The target is a DUF370 domain-containing protein from Mitsuokella, possibly one domain of it: MFLHLGSGVSVRTKDVIAIHDYTLFAAGDGIDYFGRLKEKKKIVDVTGGEDEPKSLVLTADLAYLSILSATTLANRTRLAWDKG

The starting binder is a nanobody: QVQLVESGGGLVQAGGSLRLSCAASGNLSKFYIMGWYRQTPGSQRELVATINMRRGKEAGNTNYVDSVKGRFTISGDNAKNTVYLQMSSLKPEDTAVYYCNLLFFPRTTKPSEDYWGQGTQVTVSS

Co-folded model of the target and the binder:
Amino acid sequence: MFLHLGSGVSVRTKDVIAIHDYTLFAAGDGIDYFGRLKEKKKIVDVTGGEDEPKSLVLTADLAYLSILSATTLANRTRLAWDKG
Amino acid sequence: QVQLVESGGGLVQAGGSLRLSCAASGNLSKFYIMGWYRQTPGSQRELVATINMRRGKEAGNTNYVDSVKGRFTISGDNAKNTVYLQMSSLKPEDTAVYYCNLLFFPRTTKPSEDYWGQGTQVTVSS
């Protein structure tokens, strides 16, 4: 099963470690993951530059900025899992 | 291929204000993220604020660390490829070298690249 992230990019649902709301991910002392992620990992823009990112999708090797909301992606991942 | 020039630092009394500027030049991606980091001697750079920039569009979403919320405002002027950090209610603990950062995104699916300015000193005295 694949999760579509935008700009023709998809990842296997099994490879998804986390799906974050972009604004929550980037805010606050307790959620400085964006700064740390930039130091350790490659971040890929799959928004295409047309709209603001709404989510960040973490896999083992890469993090993806997507225009799809974290709720939308989480629901698609659950539906794919449930249908099996 | 991207150069960043910070300006606006200096010495200010506690409670005062400063405005930092960072002008980006070179070949910018369609979407890029600019931000400010700060560093004191002996510590790692820490994130202060970010702003999403999209060529041909108004400045996008902003994010701040909790220690500066309500006191600092990041803004962008996409026509000039410039971001600003308005710092108000400054405290001695805000003393640091402030670095502008630009996160460049090559064409689709390639990894991001960081660019850094040379830094500008902000000193807040009691």
């Amino acid at each position: 099963m694949f999760l579509h992230l935008g700009s023709g990019v998809s990842v296997r649902t099994k490879d998804v470690i986390a799906i974050h709301d972009y604004t929550l991910f980037a805010a606050g002392d307790g959620i400085d993951y964006f700064g740390r992620l930039k130091e350790k990992k490659k971040i890929v823009d799959v928004t295409g530059g047309e709209d603001e990112p709404k989510s960040l999708v973490l896999t083992a090797d890469l993090a993806y900025l997507s225009i799809l909301s974290a709720t939308t992606l989480a629901n698609r991942t659950r539906l794919a899992w449930d249908k099996g | 291929q991207v150069q960043l020039v910070e300006s606006g630092g200096g010495l200010v009394q506690a409670g005062g204000s400063l405005r930092l500027s960072c002008a980006a030049s070179g070949n910018l991606s369609k979407f890029y993220i600019m931000g400010w980091y700060r560093q004191t001697p002996g510590s790692q750079r820490e994130l202060v604020a970010t702003i999403n920039m999209r060529r041909g569009k108004e400045a996008g979403n902003t994010n701040y660390v909790d220690s500066v919320k309500g006191r600092f405002t990041i803004s962008g002027d996409n026509a000039k490829n410039t971001v600003y950090l308005q710092m108000s209610s400054l405290k001695p603990e805000d003393t640091a070298v402030y670095y502008c950062n630009l996160l460049f995104f090559p064409r689709t699916t390639k990894p991001s690249e960081d660019y850094w300015g040379q830094g500008t000193q902000v000193t807040v005295s009691s």

The target's site combines a helical face carrying F34 and K38, a strand running from I43 to D45, and an acidic loop at E50, D51 and E52. Numbering is sequential along each chain, with no antibody scheme. All structures here are modeled, so every binding effect is a prediction, not a measurement. Each step mutates the template, meaning the best design so far.

## Step 1: L103Y

L103, in the binder's CDR3, rests against the target's K38. Here's the takeaway for L103Y: predicted binding deteriorates sharply. No reliable pose emerges, perhaps because tyrosine's rigid, polar-tipped ring cannot fit leucine's space.

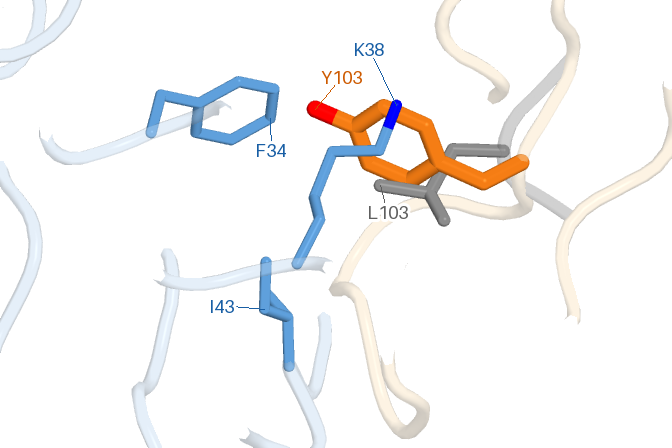
L103Y overlaid on the template's pose, with the old side chain gray, the new one orange and target residues F34, K38 and I43 blue. Each close-up shows one of several predicted models, with close polar atoms joined by dashes; some don't hold up in repeat predictions, and the text doesn't count them.

## Step 2: L103V

Valine shortens the same leucine beside the target's K38. The outcome of L103V is a large predicted loss of binding, again without a dependable pose. Valine may fall short of K38, suggesting that shape matters as well as hydrophobicity.

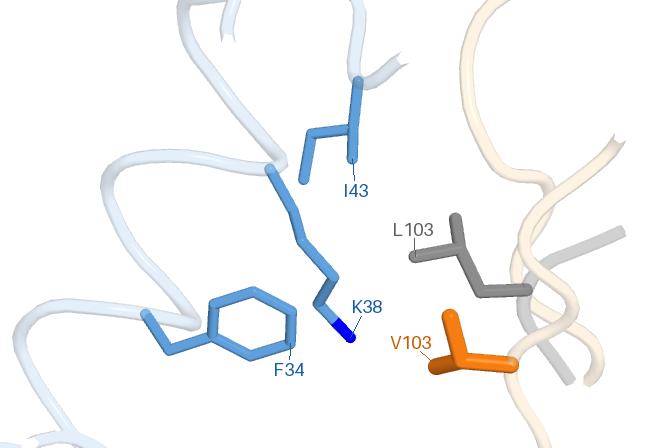
L103V with target residues F34, K38 and I43.

## Step 3: N101K

The binder's N101, also in CDR3, hydrogen-bonds to the target's K38. Engineered into the template, N101K is predicted to loosen binding greatly. The complex becomes uncertain, plausibly because the two lysines repel each other.

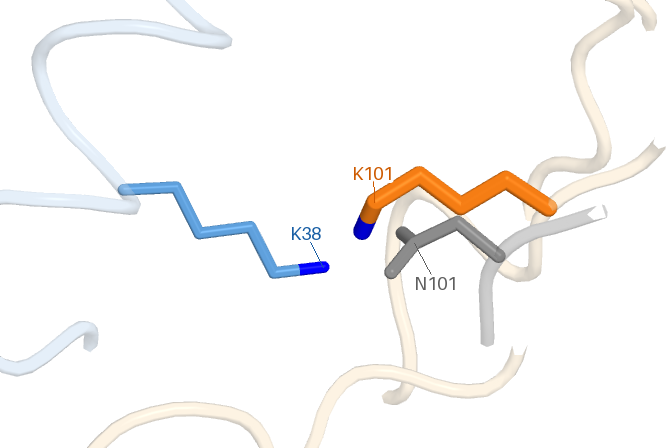
N101K with the target's K38.

## Step 4: I33S

I33, in CDR1, lies against the target's F34. Here's the takeaway for I33S: modeled binding falls steeply. No convincing pose remains. Small, polar serine is probably a poor partner for that aromatic ring.

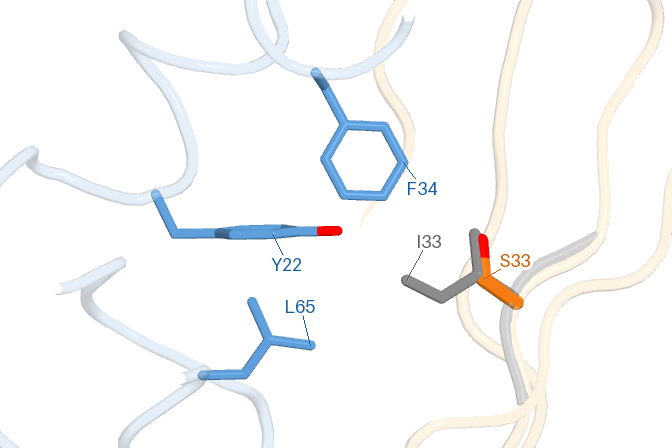
I33S overlaid on the template's pose, with target residues Y22, F34 and L65.

## Step 5: D114S

D114, in CDR3, forms a salt bridge with the target's K38. The outcome of D114S is a predicted loss of binding, with no trustworthy pose. Neutral serine cannot balance the lysine's charge, which likely explains the drop.

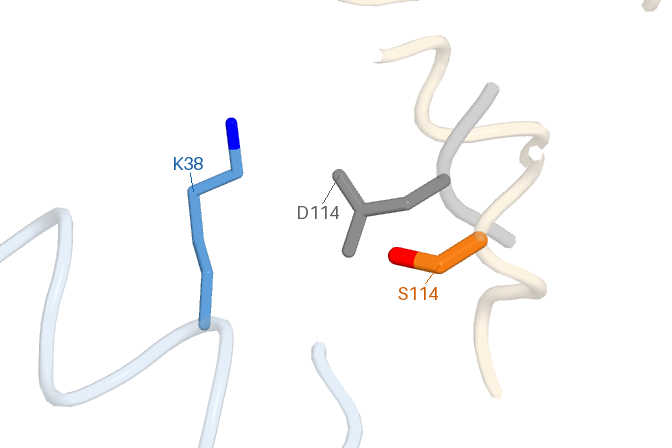
D114S with the target's K38.

## Step 6: N101W

Tryptophan replaces the asparagine that hydrogen-bonds to the target's K38. This mutation tightens predicted binding, and N101W joins the template.

W101 now lies against K38, and the binder's R54 picks up a contact with the target's G49. Lysine has a long hydrocarbon stem, and covering it with a broad, uncharged ring may be worth more than the original hydrogen bond.

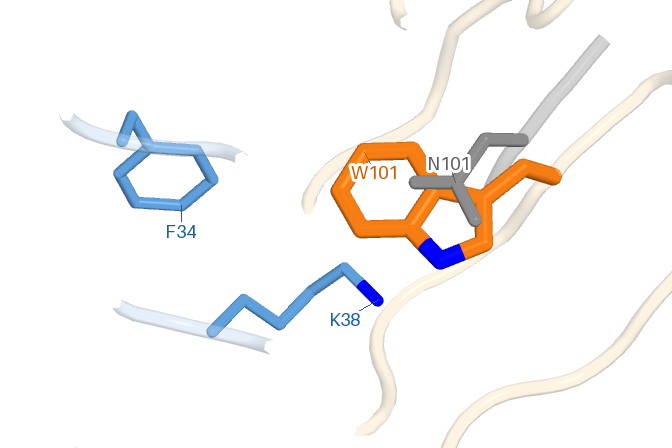
N101W with target residues F34 and K38.

## Step 7: R54N

R54, in CDR2, touches the target's G49 and D51 and hydrogen-bonds to the E50 backbone. Here's the takeaway for R54N: predicted binding deteriorates.

N54 only grazes the target's E52. The binder's F31 also loses the target's L65, and its N61 loses a backbone hydrogen bond with E52. A short, neutral side chain seems ill suited to this acidic loop.

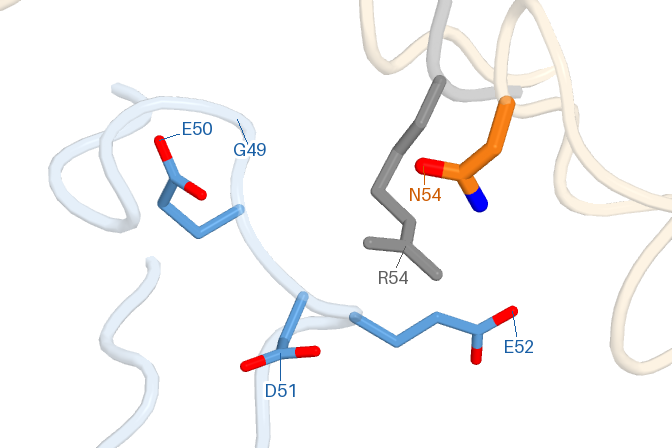
R54N with target residues G49, E50, D51 and E52.

## Step 8: L103Y with W101 present

L103 still leans on the target's K38, now alongside W101. The outcome of L103Y is a large predicted loss of binding, with no reliable pose. The new neighbor apparently makes tyrosine no easier to accommodate.

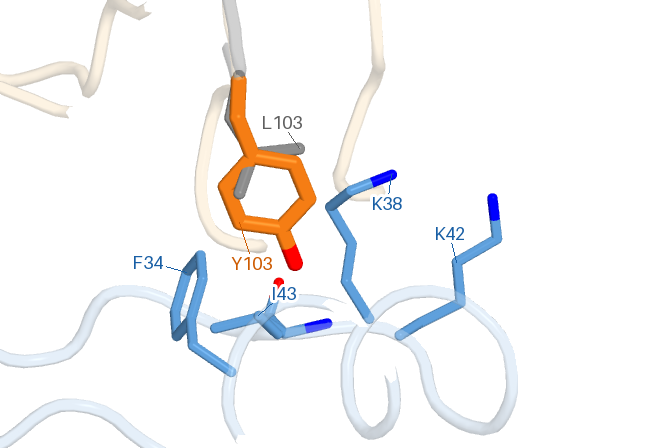
L103Y overlaid on the template's pose, with target residues F34, K38, K42 and I43.

## Step 9: D114W

Tryptophan replaces the aspartate paired with the target's K38. In the template, D114W loosens modeled binding severely and leaves the pose unresolved. With both a small and a large neutral residue faring worse, negative charge looks important here.

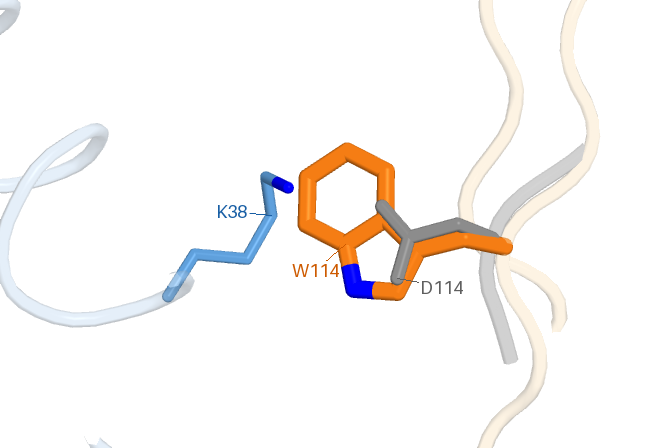
D114W overlaid on the template's pose, with the target's K38.

## Step 10: R54K

Lysine replaces the arginine that contacts the target's G49, D51 and E50 backbone. Here's the takeaway for R54K: predicted binding improves, and the mutation is kept.

K54 trades those contacts for a salt bridge with the target's E52. That pairing seems to outweigh two losses elsewhere: the binder's F31 leaves the target's L65, and its Y37 drops a hydrogen bond to K38.

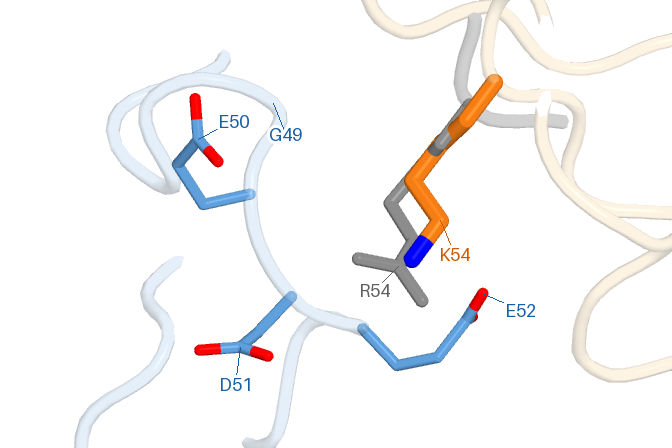
R54K with target residues G49, E50, D51 and E52.

## Step 11: S112G

S112, in CDR3, sits against the target's I43, making a backbone-to-backbone hydrogen bond and another bond to that residue's backbone. The outcome of S112G is a large predicted gain in binding, so it enters the template.

G112 keeps only the backbone-to-backbone bond, and the wider interface shifts. The binder's I33 and L47 gain contact with the target's F34, and its K57 bonds to the G49 backbone. Meanwhile, binder residues N63, F105 and P111 lose touch with A26, L65 and K42, respectively. Glycine's flexibility may let the nanobody settle better, though the contacts alone don't explain so large a gain.

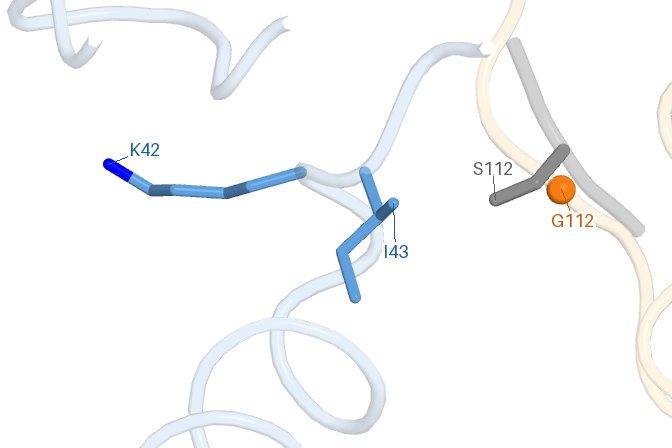
S112G with target residues K42 and I43.

## Step 12: K54Q

The binder's K54 holds the salt bridge with the target's E52. Introduced into the template, K54Q is predicted to weaken binding greatly.

Q54 hydrogen-bonds to the backbone of the target's G49 and D51, while the binder's W101 loses a contact with F34. As with asparagine, a neutral amide seems a poor substitute for positive charge beside this loop.

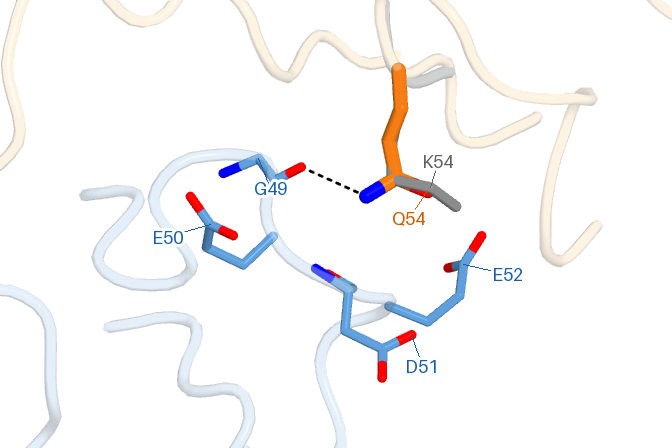
K54Q with target residues G49, E50, D51 and E52.

## Step 13: F105S

F105, in CDR3, covers the target's I43, V44 and D45. Here's the takeaway for F105S: predicted binding deteriorates badly. No credible pose is found, probably because serine leaves this stretch of strand uncovered.

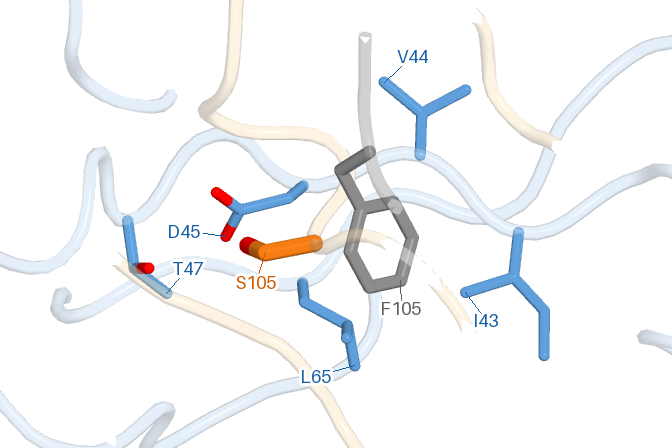
F105S overlaid on the template's pose, with target residues I43, V44, D45, T47 and L65.

## Step 14: K57Q

K57, in CDR2, hydrogen-bonds to the backbone of the target's G49 and E50. The outcome of K57Q is a large predicted loss of binding.

Q57 merely brushes G49. The binder's I33 loses the target's F34, its L103 shifts from K38 to I43, and its P111 slides from K41 to K42. Lysine's reach and charge may anchor the loop and keep distant contacts aligned.

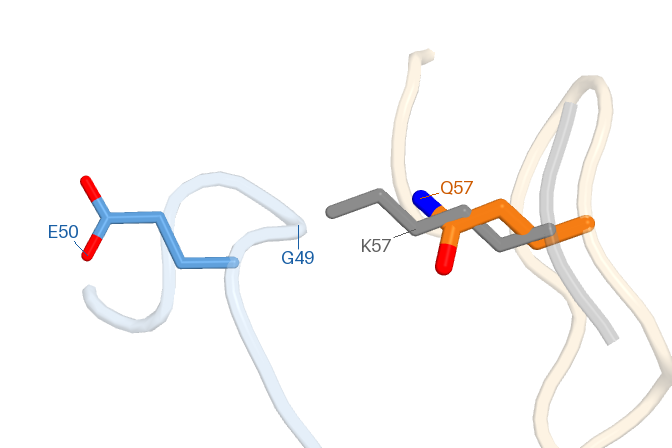
K57Q with target residues G49 and E50.

## Step 15: F105M

Methionine replaces the ring lying over the target's I43, V44 and D45. F105M loosens predicted binding sharply, leaving no dependable pose. Hydrophobicity alone seems insufficient, and the strand may need a flat, rigid partner.

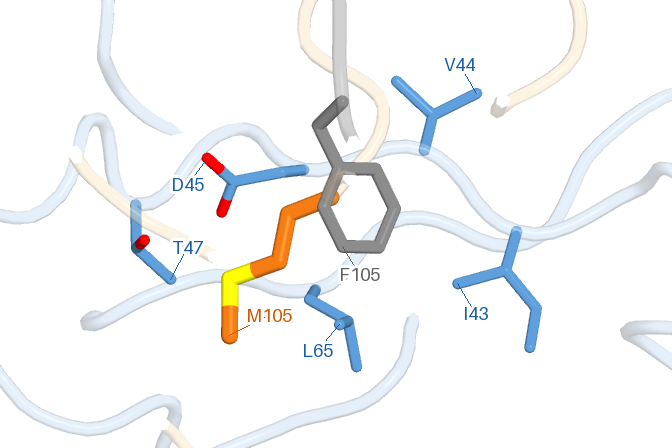
F105M overlaid on the template's pose, with target residues I43, V44, D45, T47 and L65.

## Step 16: P111S

P111, in CDR3, rests on the target's K41. Here's the takeaway for P111S: modeled binding drops steeply, and the pose is uncertain. Proline may supply both a nonpolar contact and a restraint on the loop next to flexible G112.

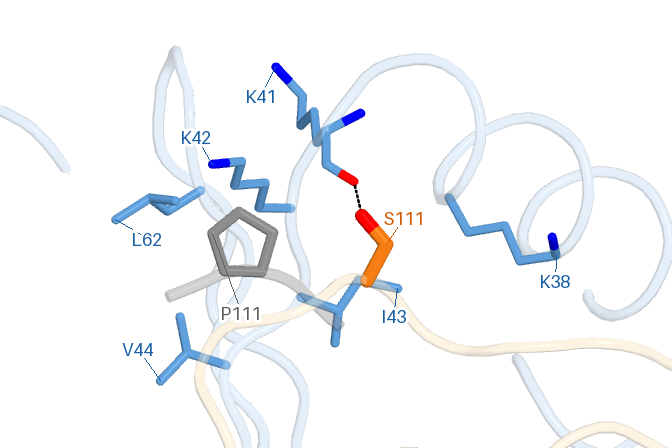
P111S overlaid on the template's pose, with target residues K38, K41, K42, I43, V44 and L62.

## What this target wants

The best design carries R54K/N101W/S112G, with a confidently modeled interface and far better predicted binding than the start: QVQLVESGGGLVQAGGSLRLSCAASGNLSKFYIMGWYRQTPGSQRELVATINMKRGKEAGNTNYVDSVKGRFTISGDNAKNTVYLQMSSLKPEDTAVYYCWLLFFPRTTKPGEDYWGQGTQVTVSS

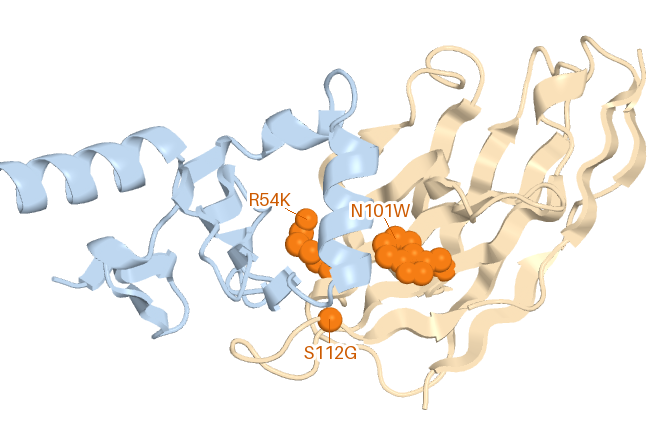
The final complex, with the target pale blue, the binder pale orange and the mutated side chains as orange spheres.

Around the target's K38, the predictions favor nonpolar cover plus an opposite charge, supplied by the binder's W101, L103 and D114. The target's nearby F34 suits hydrophobic partners, here I33, L47 and W101.

Along the target's strand, they favor an aromatic ring at binder position 105, proline at 111 and glycine at 112, whose backbone bonds to I43. At the acidic loop, they favor lysines at binder positions 54 and 57, one pairing with E52 and the other bonding to the G49 and E50 backbone.

They argue against lysine at binder position 101, resizing L103, neutralizing 54, 57 or 114, putting serine at 33, 105 or 111, and trading the F105 ring for a flexible chain.